# Tuning an antibody Fv against an FMN-binding domain-containing protein

The target was an FMN-binding domain-containing protein, and the sequence used may be just one domain of it. The binder was an antibody Fv, made of heavy and light variable domains. All structures and binding effects here were computed, not measured, and may be mistaken.

Target: MQVRVTLARGRLTAIAVLKGEHREGPSADALARLTKRALAAQNAKIDAVSGATYTSEGYRSSLQSALDRAGG

Starting design: VH: QVQLQQPGTELVNPGASLKMSCKTSGYTFTYSHMHWVKQTPGQGLEWIGAIYYRNGKTSYSQKFKGKATLTTDTSSSTAYMQLSSLTSEDSAVYYCARSKIRTMEYWGQGTSVTVSS VL: QIVLTQSPSSLAVSVGEKVTLSCKSSQSLFSEEFEINFLAWYQQKSGRSPKLLLHWASIRASGVPDRFTGSGSGTDFTLTISSVKAEDLAVYYCQQQDSRPYTFGGGTKLEIK

Here is the predicted structure of the unmutated complex.
């Protein structure tokens, strides 16, 4: 899974999933919920979505990698 | 408010090592970097390196590899820079500065280091 | 490493004048991943630490007056002070934060006539 983060005014404003065969259907709902949680938290330390453990783990790892790159 | 506290002056002998501190008051944010910057009248501002609080990973300018060592003590909210094998060329003001998303918004007041013979 | 060239090296102006300071980079500071130009501007008064004025080329830091504006992209950047005040006496530095080592420009000294 690969994500792109959008930064504005010193903060995280958007997260897009660029790679993931599960961007539609039940996985899309999990990704949307994870994105909402990550934007609220401004980090990757977010709760997994129940019933979507692999999706949640892939999302958190990919988001953490993108945030690490954003910090330089 | 975040404040970075550094010792004001250090007088040291050539060949010695010096470990200087940068203490954060307020809070230490896990997703931030501490940067170290050298300032001299002839060379202006030079980026020495940075340490990432989340994982302790360090990065150094090539000029300062082997000269500077960056560490943190998260329990005391303190970052450290050690300078080894001091010479007169190490006499400078050294700043710590903290960044979030590369922006170095908070700066210490600087430590003035004088290496005497 | 990326070289930043600031011009002029010094200038003197009267209170109320507009000034434009240049910072030119040896390579683009635009990050395609983040769509940000990673350039910052600092003000340093004598005997003081640098103070962040602008980051990401054009975003003012908290508490910075709106007479300070940043512009440019890629390799060419400017800091504009729309109406200089006596308190603006300082050296102004640019710094790139696109790739490590995060190099600084040589500075522009602003003096008041």
């Amino acid at each position: 899974m690969q994500v792109r983060v959008t930064l504005a005014r010193g903060r995280l404003t958007a997260i897009a999933v660029l790679k993931g065969e599960h961007r539609e259907g039940p996985s899309a709902d999990a990704l949307a919920r994870l994105t909402k949680r990550a934007l609220a938290a401004q980090n990757a330390k977010i709760d997994a979505v129940s019933g979507a453990t692999y999706t949640s783990e892939g999302y958190r790892s990919s988001l953490q990698s993108a945030l690490d790159r954003a910090g330089g | 408010q975040v404040q970075l506290q550094q010792p004001g002056t250090e007088l040291v002998n050539p060949g010695a090592s010096l470990k200087m501190s940068c203490k954060t008051s307020g809070y230490t944010f896990t997703y931030s970097h501490m940067h170290w910057v050298k300032q001299t009248p002839g060379q202006g501002l030079e980026w020495i390196g940075a340490i990432y609080y989340r994982n302790g990973k360090t990065s150094y300018s090539q000029k300062f590899k082997g000269k500077a060592t960056l560490t943190t003590d998260t329990s005391s909210s303190t970052a450290y820079m050690q300078l080894s094998s001091l010479t007169s060329e190490d006499s400078a003001v050294y700043y710590c500065a903290r960044s979030k998303i590369r922006t170095m918004e908070y700066w210490g007041q600087g430590t003035s280091v004088t290496v005497s013979s | 490493q990326i070289v930043l060239t600031q011009s002029p090296s010094s200038l003197a102006v009267s209170v109320g004048e507009k000034v434009t300071l240049s910072c030119k980079s040896s390579q683009s500071l635009f990050s395609e991943e983040f769509e940000i130009n990673f350039l910052a501007w600092y003000q340093q008064k004598s005997g003081r630490s640098p103070k962040l004025l602008l980051h990401w080329a054009s975003i003012r830091a908290s508490g910075v007056p709106d007479r300070f504006t940043g512009s440019g992209s890629g390799t060419d950047f400017t800091l504009t002070i729309s109406s200089v005040k006596a308190e603006d006496l300082a050296v102004y530095y640019c710094q790139q934060q696109d790739s490590r080592p995060y190099t600084f420009g040589g500075g522009t000294k602003l003096e008041i006539k």

Binder residues carry H: or L: for the heavy or light chain, and target residues have no prefix. Numbering is sequential along each chain, rather than following an antibody scheme.

The starting Fv sat across the target's C-terminal helix and a neighbouring strand and turn. Along the helix, H:Y52 hydrogen-bonded to D68, while H:R54 formed a salt bridge with it. L:E33 paired with R69, and H:H33, H:R102 and L:R100 made hydrogen bonds to the backbone between R69 and G72. On the strand, L7 was surrounded by H:I101, L:F34, L:I36 and L:W56. Off to one side, H:Y31 rested against the loop residue N43.

## Round 1: L:E35D

L:E35D, in CDR-L1, left predicted binding about the same. The glutamate had only grazed R4 on the target's strand, and the shorter aspartate made no lasting contact. There was apparently little to lose, and the starting design remained the running best.

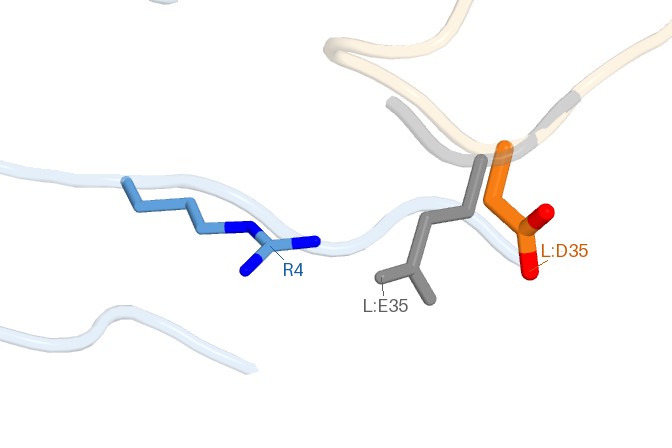
L:E35D near R4, with the old side chain in gray, the new one in orange and the target in blue. The close-ups each come from a single predicted structure, whose polar contacts are dashed; a bond that most other predictions lack is treated as absent in the text.

## Round 2: H:R102I

With H:R102I, in CDR-H3, the modelled interface deteriorated sharply. The arginine had hydrogen-bonded to the backbone of R69 and A70 and lain against G71 and G72. With isoleucine, the Fv could not be placed reliably. A helix's C-terminal end exposes carbonyl oxygens that suit a positive hydrogen-bond donor, which probably explains why a hydrocarbon could not stand in.

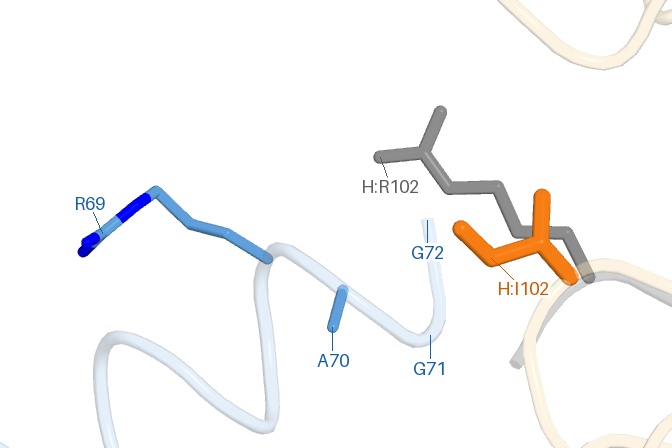
H:R102I laid onto the earlier design's pose, beside R69, A70, G71 and G72.

## Round 3: L:Y102N

The CDR-L3 mutation L:Y102N was predicted to stabilize the complex. The tyrosine had brushed G71 and G72, whereas asparagine made no steady contact. Meanwhile, H:R102 gained packing against A70. Removing the bulky ring may have let that arginine settle against the helix end, although this is an inference. The variant became the running best.

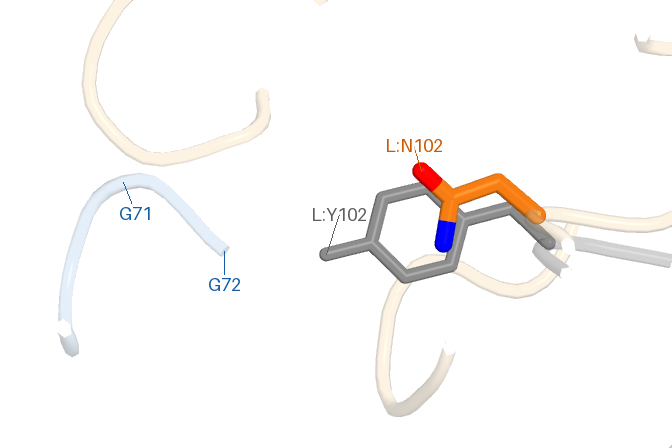
L:Y102N with target residues G71 and G72.

## Round 4: H:R102S

The predicted effect of H:R102S was strongly negative, so it was dropped. No dependable binding arrangement emerged. Serine can donate a hydrogen bond, but it is uncharged and probably too short to reach the R69 and A70 backbone as arginine had.

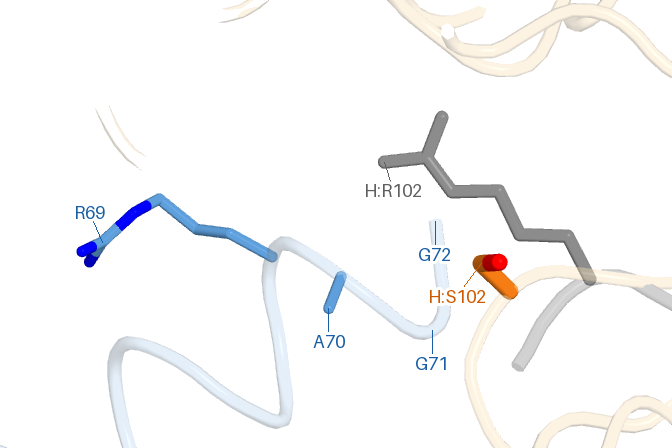
H:R102S alongside R69, A70, G71 and G72.

## Round 5: H:R102L

The H:R102L variant was predicted to bind far more weakly and was discarded. Its position on the target became uncertain. Leucine could in principle replace some of arginine's packing on A70, G71 and G72, but its side chain offers the backbone no hydrogen bonds.

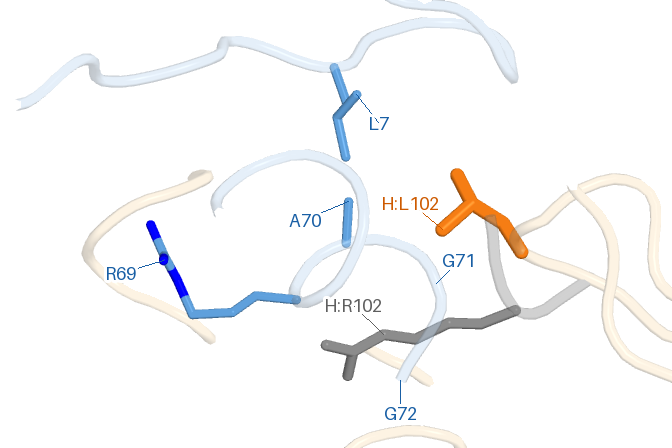
H:R102L superimposed on the earlier design's pose, with L7, R69, A70, G71 and G72.

## Round 6: H:R102A

H:R102A was predicted to destabilize the complex severely, and the arginine stayed. Alanine removed both the reach and the charged group that had engaged the helix end, leaving no trustworthy pose. Since a methyl group is unlikely to clash, this pointed to lost interactions as the cause.

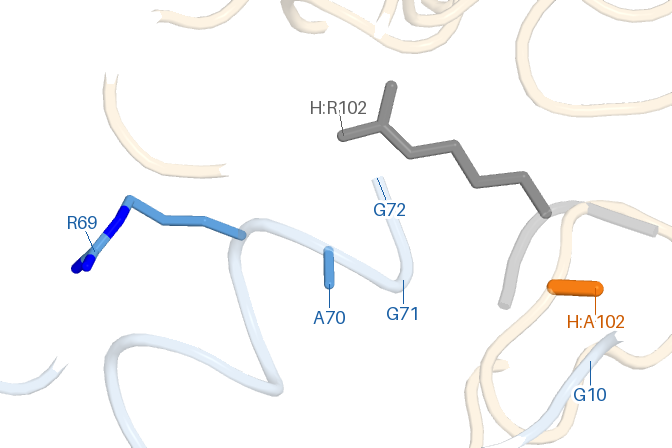
H:R102A shown with G10, R69, A70, G71 and G72.

## Round 7: H:R54Y

For H:R54Y, in CDR-H2, the predicted effect was negative. Tyrosine preserved the arginine's packing on Q64 but lost the salt bridge to D68. Elsewhere, H:Y31 picked up a contact with K45, which evidently did not compensate. The acidic spot on the helix seemed to favor a positive partner, and H:R54 was retained.

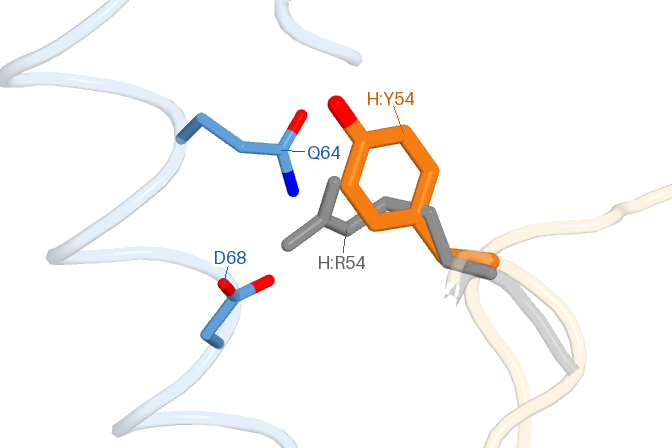
H:R54Y next to Q64 and D68.

## Round 8: H:Y31L

Predicted binding was essentially unchanged by H:Y31L, in CDR-H1. Leucine kept the tyrosine's contact with N43 and added one with L67, while L:W56 lost its packing on R9. The position appeared to tolerate an aliphatic side chain, but the mutation was not carried forward.

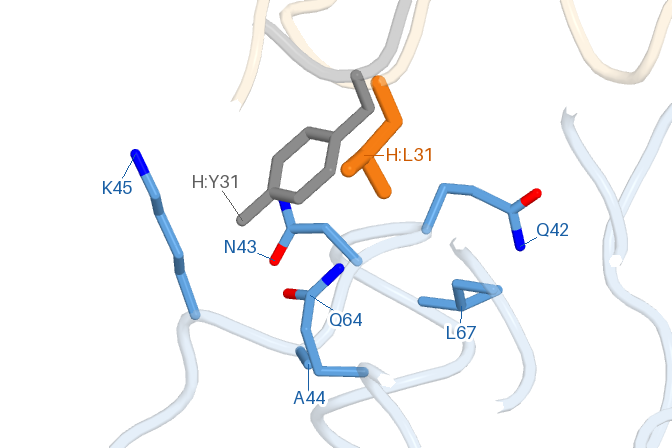
H:Y31L among Q42, N43, A44, K45, Q64 and L67.

## Round 9: L:E33V

The modelled interface deteriorated badly with L:E33V, in CDR-L1. The glutamate had lain against R69 and formed a salt bridge with it. With short, neutral valine, the complex had no well-defined arrangement, suggesting that this charge pair helped position the light chain. The glutamate stayed.

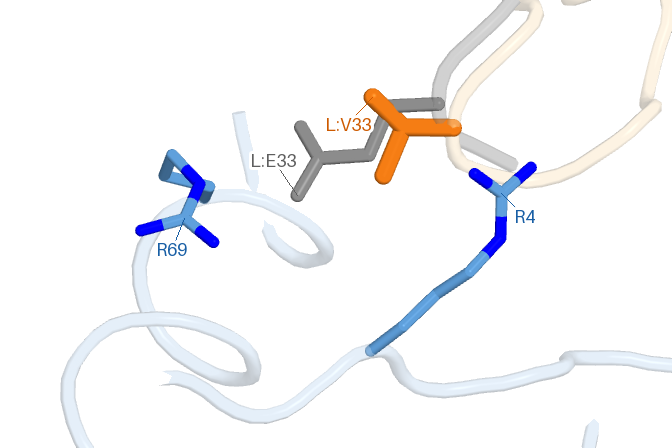
L:E33V overlaid on the earlier design's pose, near R4 and R69.

## Round 10: H:I101Y

With H:I101Y, in CDR-H3, the Fv was predicted to bind more tightly. Isoleucine had packed against L7, G10 and R11. Tyrosine kept those contacts and also reached L67 and A70, so its larger ring plausibly filled the mostly nonpolar space between strand and helix.

The surroundings adjusted too. H:Y31 gained a hydrogen bond to Q64, while packing was lost between H:R102 and A70, L:F34 and L7, and L:W56 and R9. This design, which also carried L:Y102N, became the running best.

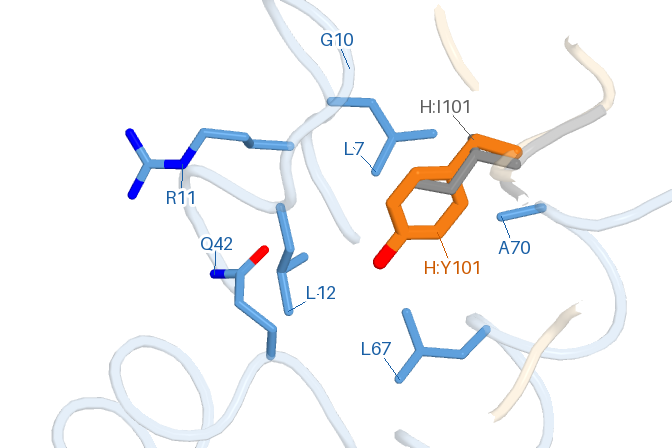
H:I101Y with L7, G10, R11, L12, Q42, L67 and A70.

## Round 11: H:R102M

H:R102M had a large negative predicted effect and was not kept. Methionine is long and flexible like arginine, yet the Fv found no convincing placement. Length alone therefore seemed insufficient without the charged tip that had bonded to the R69 and A70 backbone.

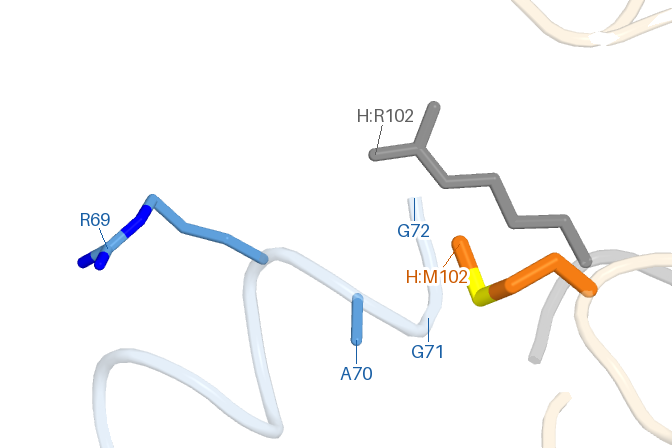
H:R102M placed on the earlier design's pose, beside R69, A70, G71 and G72.

## Round 12: H:R102G

Much weaker binding was predicted for H:R102G, leaving the running best unchanged. Glycine gave up the side chain that had engaged R69 through G72 and may also have loosened the loop. As with the other replacements here, the binding geometry was left unresolved.

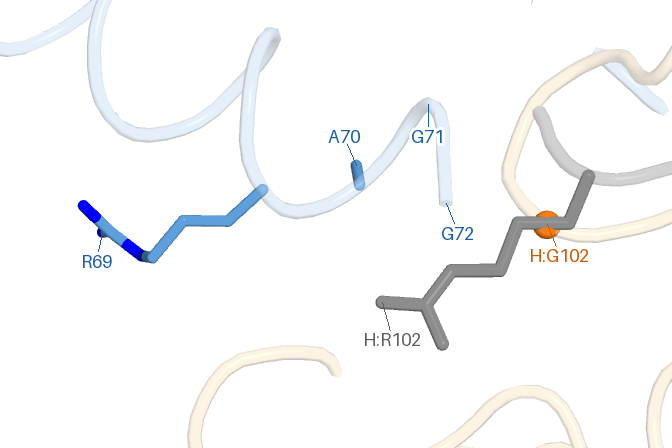
H:R102G in the vicinity of R69, A70, G71 and G72.

## Round 13: H:Y101E

H:Y101E was predicted to destabilize the complex greatly and was set aside. Of the tyrosine's contacts with L7, G10, R11, L67 and A70, glutamate retained only L7. L:I36 also lost its contact with L7. Reduced packing and the cost of putting a charge among nonpolar residues probably both contributed.

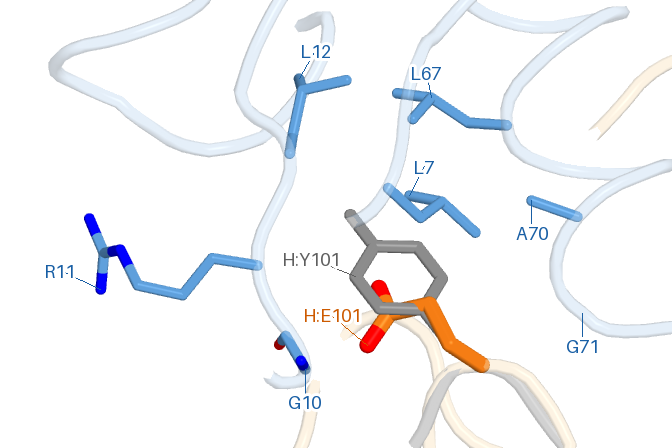
H:Y101E with L7, G10, R11, L12, L67, A70 and G71.

## Round 14: L:I59T

The predicted effect of L:I59T, in CDR-L2, was neutral. Neither isoleucine nor threonine made steady contact with the target, so the added polarity presumably had nothing to act on at the interface. The mutation was not adopted.

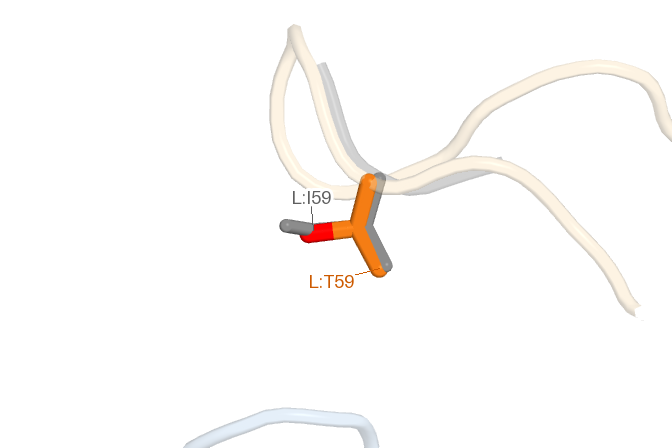
L:I59T, with no target residue close enough to be drawn.

## Round 15: H:T30V

With H:T30V, in CDR-H1, the modelled interface fared about as well as before. Threonine and the similarly shaped valine both just skimmed N43. H:Y31 gained a hydrogen bond to N43 but lost packing on Q64, and L:E35 formed a salt bridge with R4. These shifts brought no clear net benefit, so threonine remained.

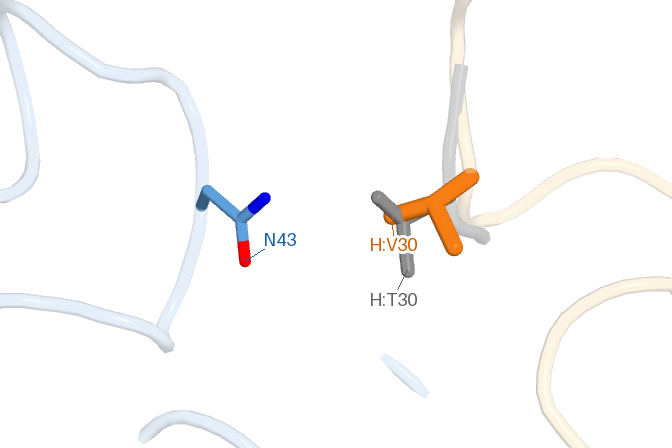
H:T30V beside N43.

## Round 16: H:Y31M

The modelled interface improved with H:Y31M. By this stage, the tyrosine packed on N43, Q64 and L67 and hydrogen-bonded to Q64 and the A44 backbone. Methionine kept only the packing on N43 and L67, so the contacts do not explain the gain.

A flexible side chain may simply have fitted more comfortably. Leucine had touched the same residues with no predicted benefit, but that was before H:I101Y, so the comparison is imperfect. H:Y31M joined the running best.

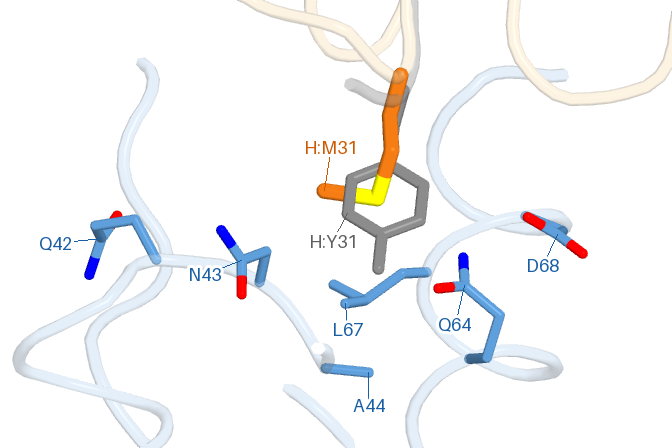
H:Y31M amid Q42, N43, A44, Q64, L67 and D68.

## Round 17: H:Y101A

The H:Y101A variant was predicted to bind much more weakly and was rejected. Tyrosine had packed on L7, G10, L67 and A70, whereas alanine made only glancing contact with L7, A70 and G71. Alanine is nonpolar, so the result suggested that this space also needs enough bulk to fill it.

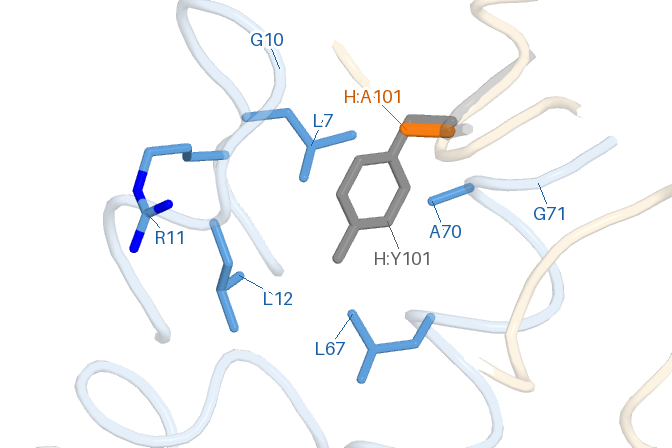
H:Y101A with L7, G10, R11, L12, L67, A70 and G71.

## The final design and what this target wants

The best design overall came from round 16 and combined L:Y102N, H:I101Y and H:Y31M. It was predicted to bind far more tightly than the starting Fv, with a confidently modelled interface.

Final design: VH: QVQLQQPGTELVNPGASLKMSCKTSGYTFTMSHMHWVKQTPGQGLEWIGAIYYRNGKTSYSQKFKGKATLTTDTSSSTAYMQLSSLTSEDSAVYYCARSKYRTMEYWGQGTSVTVSS VL: QIVLTQSPSSLAVSVGEKVTLSCKSSQSLFSEEFEINFLAWYQQKSGRSPKLLLHWASIRASGVPDRFTGSGSGTDFTLTISSVKAEDLAVYYCQQQDSRPNTFGGGTKLEIK

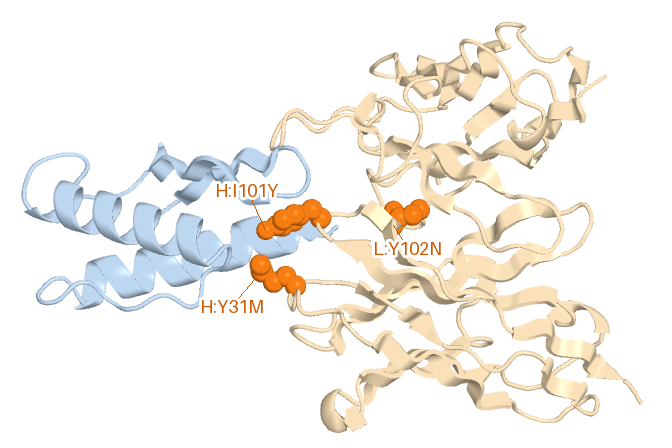
The whole final complex, with the target in pale blue, the binder in pale orange and side chains that differ from the start as orange spheres.

The predictions favor arginine at H:102, bonded to the backbone at the end of the target's helix. Every replacement tried was far worse in the models, although none was positively charged. They also favor complementary charges along that helix, with glutamate at L:33 facing R69 and arginine at H:54 facing D68.

Between strand and helix, the models prefer a large, mostly nonpolar side chain at H:101, where tyrosine spanned L7, G10, L67 and A70. Methionine was favored at H:31, against N43 and L67, as was asparagine over tyrosine at L:102, though the reasons are less certain.

Other contacts supported the final model but were never tested by mutation. H:H33, H:Y52 and H:K100 hydrogen-bonded to G71, D68 and G10 respectively, while L:F34 and L:W56 packed along the strand.

The peripheral changes at L:35, L:59 and H:30 made little predicted difference. What the predictions argue against is removing the arginine at H:102, breaking the salt bridges to D68 or R69, or putting a tiny or acidic side chain at H:101.